# Shaping a helical minibinder against an ESAT-6-like protein

The surface this binder covers runs along the helices of a bacterial ESAT-6-like protein. It is a long stretch of leucine, methionine, phenylalanine and alanine side chains, interspersed with charged and polar residues.

Target sequence: MSEVIKLNYPAMQEMAQQCKAASQRLQETARLAQQIANEMQNGALIGDAGDAFAHALTGALLPAVQKLSQKFEEVTKDIQGAISDMQAQDKGAASKFN

The starting binder has 85 residues and three helices, all of which touch the target.

Starting sequence: MEDFEDLAKKFFRLFDKSKKGNKRNSPKRKRVIDRLMDIFGVIGSDAKMLKELDKDLKREDKREKDSKFFRRIRRRIRRSIAEAI

Predicted starting complex, target first:
């Protein structure tokens, strides 16, 4: 039997928590990238290389990190929605018989 | 999806160009490279987590003879991951 994660409440909750944590880490990473861009514009690298570095941070890296963080948030919401659907199905069956 | 490996290569190329003629090991330059390595480390780990999750769900989908309900849930989650990757 292979080591595969089966869908159940604890496994889905763990997946959602990990995705939410990843979204938060990437938001912090985006903030750090912005701080580095500010430092580069204040002369951390000499001349045009510092400007090119800062431009690449704000124009390419920062948007890509923010997009990845948003995608983790979407996955989190979809897992949470799946958990709610499972709970509603279980609760509906239970309340019909109680 | 943007390839973060290509972005990392771009930044290290830019950093290599910056040392020509003005190569000094200033504390600010060292701090920048350390922070960039931390940034790409976080990105790589989180991107790998999504790929591993999709791989596990795909493997589960092949193994399980389960209800239409559970297949729908698995495919909904995989669709969200595919849009992230």
């Amino acid at each position: 039997m292979s080591e595969v994660i089966k869908l159940n409440y604890p496994a889905m909750q763990e997946m959602a928590q990990q995705c939410k944590a990843a979204s938060q880490r990437l938001q912090e990473t985006a903030r750090l990238a912005q701080q580095i861009a500010n430092e580069m514009q204040n002369g951390a690298l000499i001349g045009d290389a510092g400007d090119a570095f800062a431009h690449a941070l704000t124009g390419a890296l920062l948007p890509a990190v923010q997009k990845l963080s948003q995608k983790f948030e979407e996955v989190t919401k979809d897992i949470q929605g799946a958990i709610s659907d499972m709970q509603a199905q279980d609760k509906g069956a239970a309340s019909k018989f109680n | 999806m943007e390839d973060f490996e290509d972005l990392a290569k771009k930044f290290f190329r830019l950093f290599d160009k910056s040392k020509k003629g003005n190569k000094r090991n200033s504390p600010k330059r060292k701090r920048v490279i350390d922070r960039l390595m931390d940034i790409f480390g976080v990105i790589g780990s989180d991107a790998k987590m999504l790929k591993e999750l999709d791989k596990d769900l795909k493997r589960e989908d092949k193994r399980e003879k389960d209800s239409k309900f559970f297949r729908r849930i698995r495919r909904r989650i995989r669709r969200s991951i595919a849009e992230a990757i």

All structures and binding outcomes here come from computation, not experiment. Each trial mutates the working design, meaning the best so far, and is compared with it. Mutations are always in the binder and carry forward only when the trial ranks better.

## 1. Valine 32 to phenylalanine

Val32, in the binder's second helix, rests against target Met40 and Phe53. Enlarging it to phenylalanine is predicted to be neutral, so valine stays. The ring reaches target Ile36 and keeps Met40 but loses Phe53, while binder Arg31 gives up its salt bridge to target Glu39. The gains and losses seem to cancel.

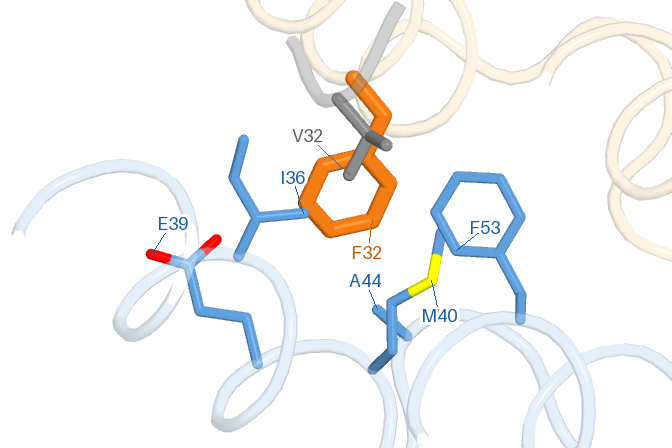
Valine 32 (gray) to phenylalanine (orange), with target Ile36, Met40 and Phe53 among the residues in blue. Here and below, any dashes link polar atoms that lie close in one sampled model; the description keeps to bonds found in a majority of the models.

## 2. Arginine 74 to glutamate

In the third helix, Arg74 lies against target Leu7. With glutamate in its place, the design ranks worse. Glu74 finds no stable partner, perhaps because it lacks the reach and long aliphatic stem that let arginine touch a leucine.

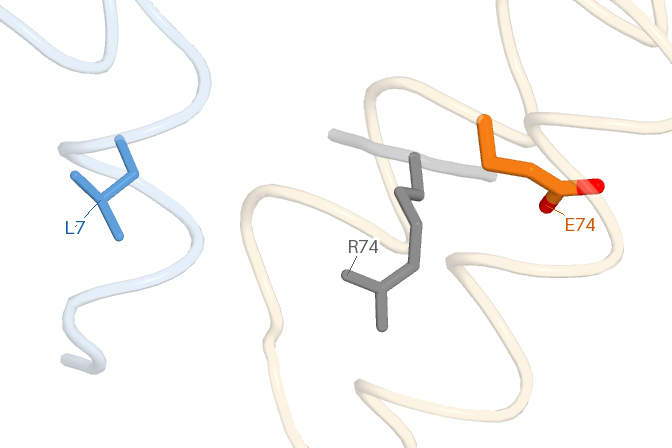
Arginine 74 to glutamate, beside target Leu7.

## 3. Leucine 57 to phenylalanine

Leu57, in the second helix, only grazes target Leu7. Mutating it to phenylalanine is predicted to be deleterious. The ring does engage target Leu7 and Met15, but distant contacts with target Leu45, Ile46 and Val65 disappear. A local gain may come at the price of reseating the binder.

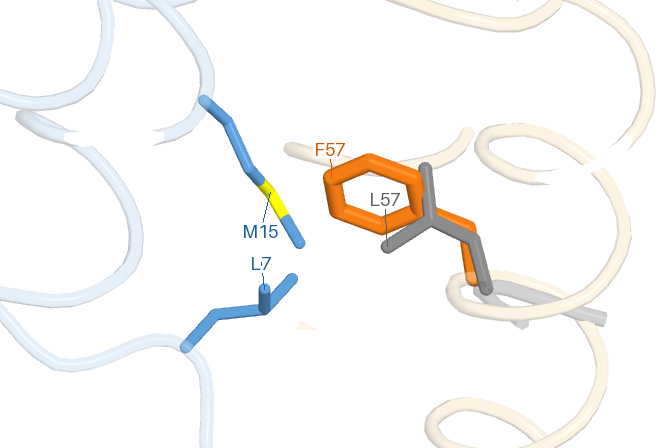
Leucine 57 to phenylalanine, with target Leu7 and Met15.

## 4. Phenylalanine 69 to arginine and phenylalanine 70 to leucine

Early in the third helix, Phe69 touches target Asp85, Met86 and Gln89, while Phe70 touches Met86. Changing them to arginine and leucine, respectively, gives a variant that ranks better and becomes the working design.

Arg69 stays against target Asp85 and Met86, and Leu70 keeps the Met86 contact. Arginine plausibly suits this partly acidic patch better than a nonpolar ring, though neither mutation can be credited separately.

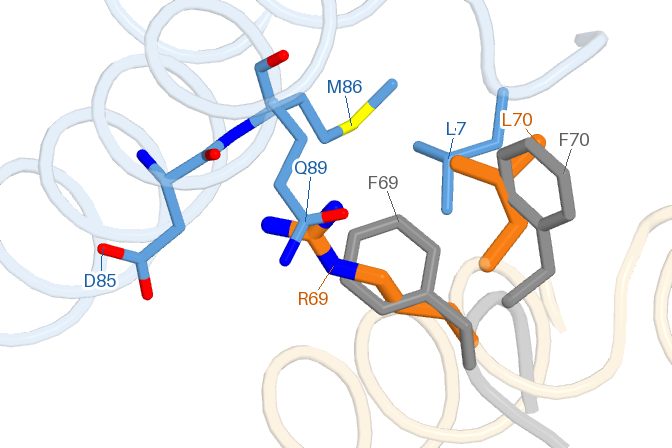
Phenylalanine 69 to arginine and phenylalanine 70 to leucine, near target Asp85, Met86 and Gln89.

## 5. Phenylalanine 40 to lysine

Phe40, in the second helix, sits against target Leu61. The lysine variant ranks far worse. The binder can no longer be placed reliably on the target, probably because a charge is costly to bury against this nonpolar surface.

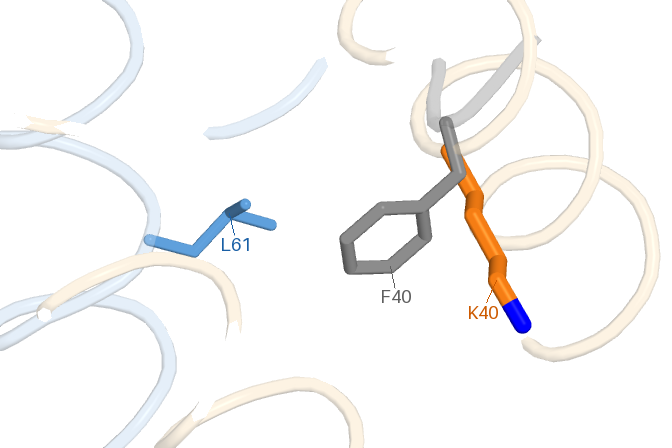
Phenylalanine 40 to lysine, opposite target Leu61.

## 6. Isoleucine 81 to leucine

Ile81, late in the third helix, contacts target Val75. Swapping it for its isomer leucine is predicted to be deleterious. Leu81 makes no lasting contact, and binder Arg74 loses target Leu7. Since size and hydrophobicity hardly change, the position of the side chain's branch probably matters.

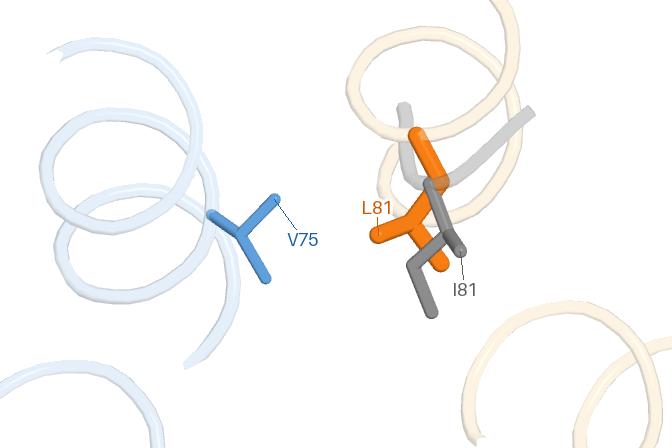
Isoleucine 81 to leucine, beside target Val75.

## 7. Phenylalanine 40 to glutamate and arginine 69 to threonine

Glutamate replaces Phe40, which faces target Leu61, and threonine replaces Arg69, which lies on target Asp85 and Met86. The pair is predicted to be strongly deleterious, and no trustworthy arrangement of the complex emerges. Given the lysine result, charge at position 40 is the likelier cause, although losing the arginine may contribute.

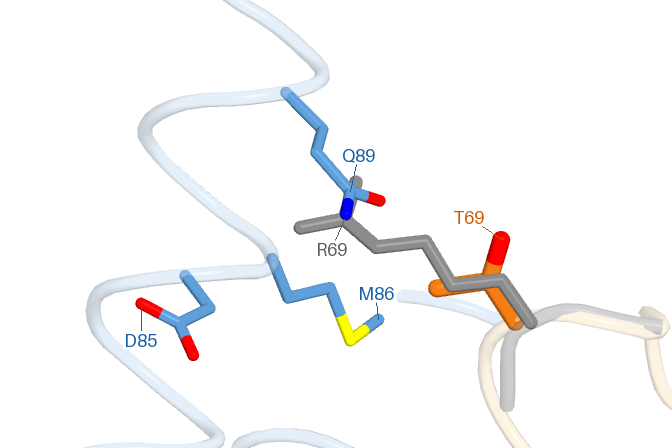
Arginine 69 to threonine, with target Asp85, Met86 and Gln89.

## 8. Leucine 50 to methionine and arginine 74 to phenylalanine

Leu50, which meets target Phe72 from the second helix, becomes methionine, while Arg74, next to target Leu7, becomes phenylalanine. This design ranks far worse.

Met50 keeps target Phe72 and adds Lys71, and Phe74 touches target Met12, so the local contacts do not explain the drop. Binder Glu2 and Phe4 do lose target Ala64 and Leu61, respectively, which may signal a shift at the far end.

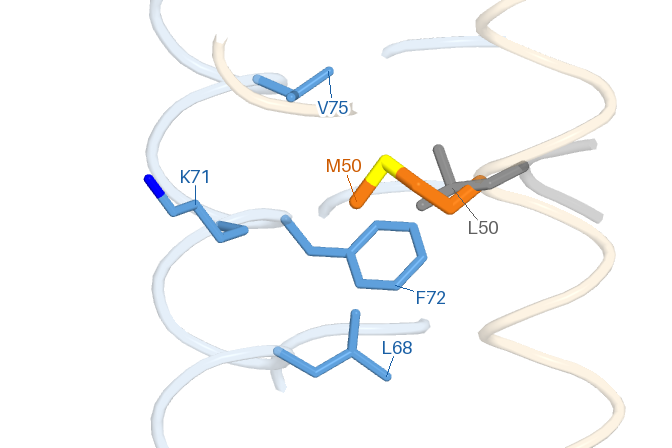
Leucine 50 to methionine, among target Leu68, Lys71, Phe72 and Val75.

## 9. Arginine 24 to methionine and glutamate 60 to phenylalanine

Arg24, in a binder loop, brushes target Ile46, and Glu60, in the second helix, lies against target Lys6. Replacing them with methionine and phenylalanine, respectively, is predicted to be strongly deleterious.

Met24 has no persistent contact, while Phe60 touches target Lys6 and Leu7. Losing a negative charge beside that lysine might hurt, but the two mutations cannot be disentangled.

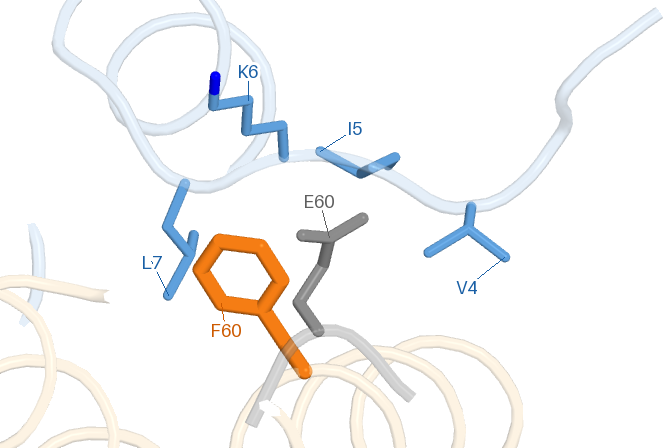
Glutamate 60 to phenylalanine, alongside target Val4, Ile5, Lys6 and Leu7.

## 10. Phenylalanine 15 to serine and leucine 70 to alanine

Phe15, in the first helix, contacts target Phe53, and Leu70 contacts target Met86. When they shrink to serine and alanine, respectively, the design ranks worse. Ser15 hardly reaches Phe53, and Ala70 merely skims target Leu7. Both sites give up nonpolar packing, and either loss could be responsible.

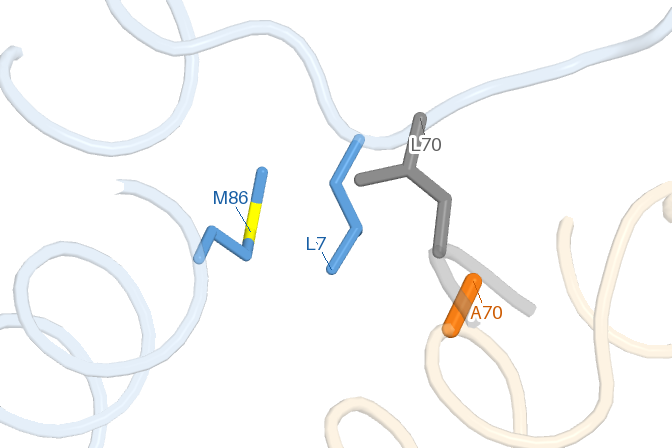
Leucine 70 to alanine, with target Leu7 and Met86.

## 11. Leucine 53 to valine

Leu53, in the second helix, leans on target Met15. Shortening it to valine is predicted to be deleterious. Val53 still touches Met15, so the contacts offer no explanation. Valine branches at the beta carbon, which helices tolerate less well, and that may be the cost.

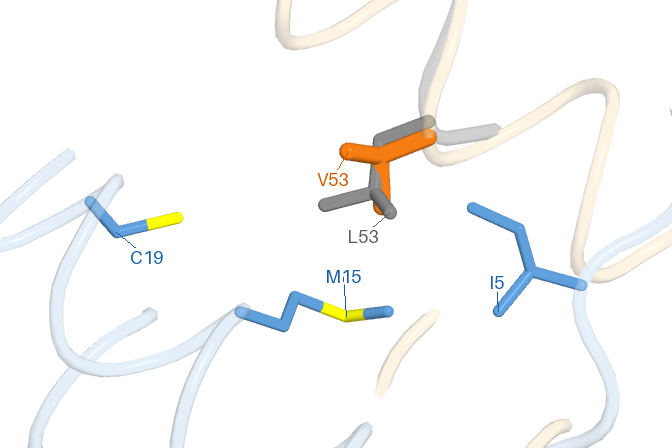
Leucine 53 to valine, near target Ile5, Met15 and Cys19.

## 12. Isoleucine 73 to leucine

From the third helix, Ile73 meets target Ala82 and Met86. Leucine at this position ranks worse, even though it keeps both partners and adds target Met12. The cause is not evident from the contacts, a reminder that touching more residues need not mean fitting better.

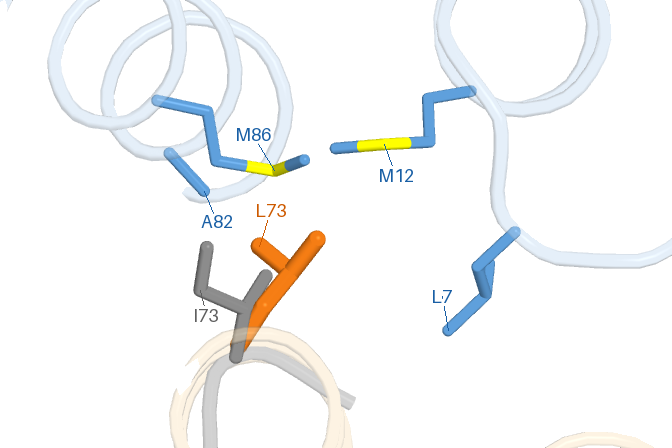
Isoleucine 73 to leucine, with target Met12, Ala82 and Met86.

## 13. Phenylalanine 11 to methionine and leucine 36 to arginine

Phe11, in the first helix, nestles among target Phe53, Ala56, Leu57 and Leu61. Leu36, in the second, touches target Ile36 and Phe53. Methionine at 11 with arginine at 36 is predicted to be strongly deleterious.

The binder's placement becomes uncertain. A charge in this hydrophobic cluster is a plausible reason, as is the loss of the ring.

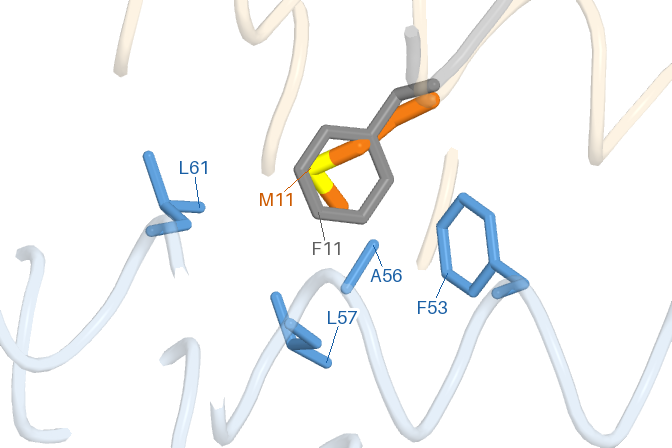
Phenylalanine 11 to methionine, among target Phe53, Ala56, Leu57 and Leu61.

## 14. Phenylalanine 40 to methionine and glutamate 83 to glutamine

Phe40, against target Leu61, becomes methionine. In the third helix, Glu83, which forms a salt bridge with target Lys71, becomes glutamine. The combination ranks worse.

Binder Met40 retains Leu61, but Gln83 scarcely contacts Lys71, and binder Ala84 loses that lysine too. The penalty is milder than with a charge at position 40, consistent with a preference for nonpolar side chains there, and the broken salt bridge could account for some or all of it.

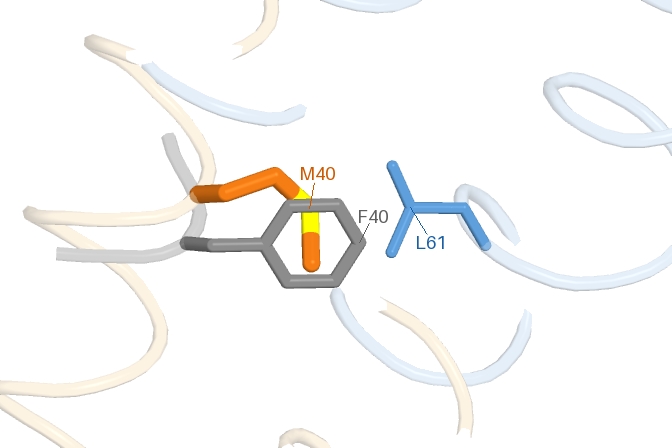
Phenylalanine 40 to methionine, facing target Leu61.

## 15. Phenylalanine 40 to tyrosine and leucine 53 to isoleucine

Tyrosine adds a hydroxyl to Phe40, beside target Leu61, and isoleucine replaces Leu53, beside target Met15. The result ranks far worse.

Tyr40 has no sustained target contact, and binder Phe4 also loses Leu61, while Ile53 keeps Met15. The hydroxyl may be unwelcome in nonpolar surroundings. Isoleucine, beta-branched like the valine tried earlier, may add to the cost.

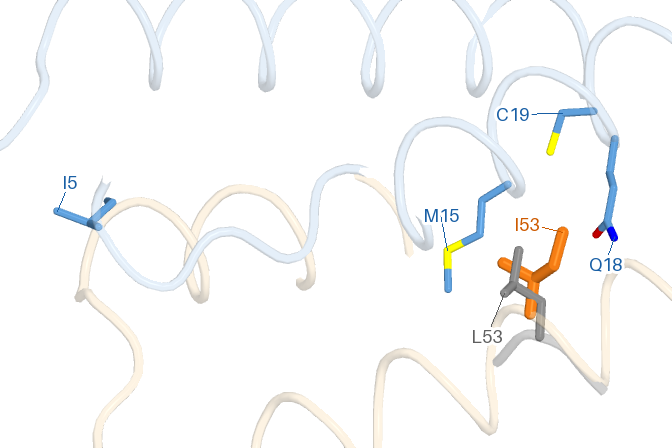
Leucine 53 to isoleucine, near target Met15, Gln18 and Cys19.

## 16. Serine 67 to asparagine

Ser67, in the loop before the third helix, has no regular partner on the target. Mutation to asparagine is predicted to be beneficial and enters the working design. Asn67 touches target Ile5, and binder Glu83 gains a backbone hydrogen bond with target Lys71. The longer side chain may help by reaching the target while remaining polar enough for a loop.

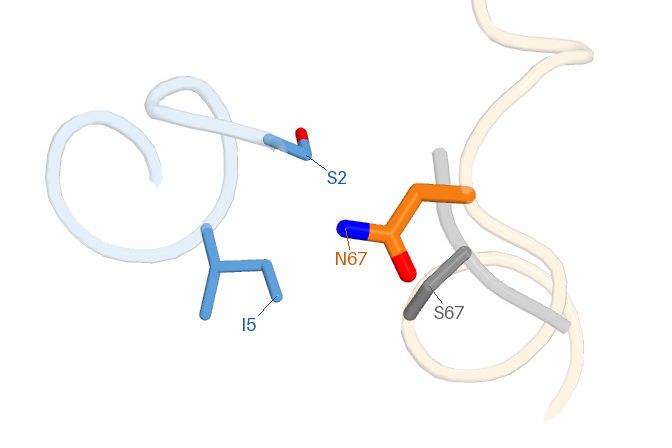
Serine 67 to asparagine, with target Ser2 and Ile5.

## 17. Leucine 7 to lysine and lysine 28 to arginine

The binder's own Leu7, in the first helix, rests on target Leu61, and Lys28, in the second, lightly touches target Leu45. With lysine at 7 and arginine at 28, the design ranks far worse, and the model settles on no reliable complex. Position 28 keeps its charge, so suspicion falls on the new lysine beside Leu61, echoing trial 5.

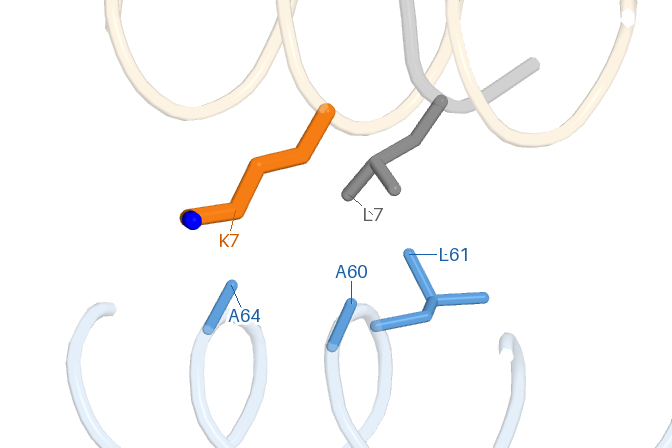
Leucine 7 to lysine, opposite target Ala60, Leu61 and Ala64.

## 18. Phenylalanine 15 to leucine and methionine 49 to leucine

Phe15 contacts target Phe53, and Met49, in the second helix, contacts target Gln18 and Phe72. Making both leucine ranks better, and the working design takes the pair.

Each leucine keeps its predecessor's partners. Elsewhere, binder Asn22 now touches target Ile46 and hydrogen-bonds to its backbone, and binder Asp46 reaches target Leu26, though the hydrogen bond gained in trial 16 goes. Leucine favors helices and, unlike serine at 15, preserves nonpolar packing. That may underlie the gain, but the individual contributions are unknown.

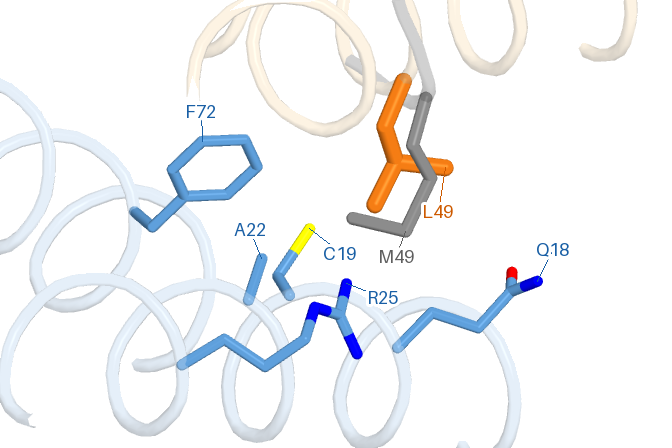
Methionine 49 to leucine, with target Gln18, Ala22 and Phe72.

## The resulting design and what the target asks for

The best design overall comes from trial 18 and ranks far better than the start, with a confidently predicted interface. It carries phenylalanine 15 to leucine, methionine 49 to leucine, serine 67 to asparagine, phenylalanine 69 to arginine and phenylalanine 70 to leucine.

Final sequence: MEDFEDLAKKFFRLLDKSKKGNKRNSPKRKRVIDRLMDIFGVIGSDAKLLKELDKDLKREDKREKDNKRLRRIRRRIRRSIAEAI

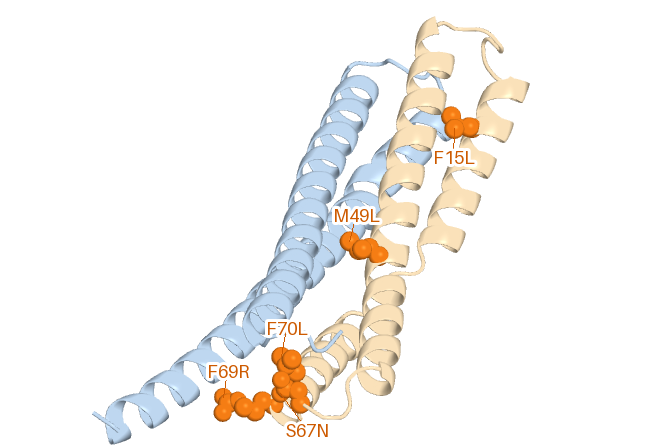
The final complex, with the target pale blue, the binder pale orange and the side chains that differ from the start as orange spheres.

Above all, the predictions favor nonpolar cover for the target patch around Phe53 and Leu61, supplied by binder Leu7, Phe11, Leu15, Val32, Leu36 and Phe40. Every trial that puts a charge here ranks far worse, and no variant replacing Phe40 matches the working design.

Farther along, they favor leucines at binder positions 49 and 50 against target Phe72, leucines at 53 and 57, and isoleucine over leucine at 73 and 81. Around target Met86 the preferred chemistry is mixed: in the final model, binder Leu70 and Ile73 provide packing, while Arg69 and Arg76 form salt bridges with target Asp90 and Asp85, respectively. Asparagine is favored over serine at binder position 67, although its contact with target Ile5 does not persist in that model.

The predictions argue against charges near target Leu61, against trimming nonpolar contacts to very small side chains, and against adding aromatic bulk just to touch more surface. They favor well-fitted hydrophobic side chains along the target's helices, with complementary charges where its surface turns polar.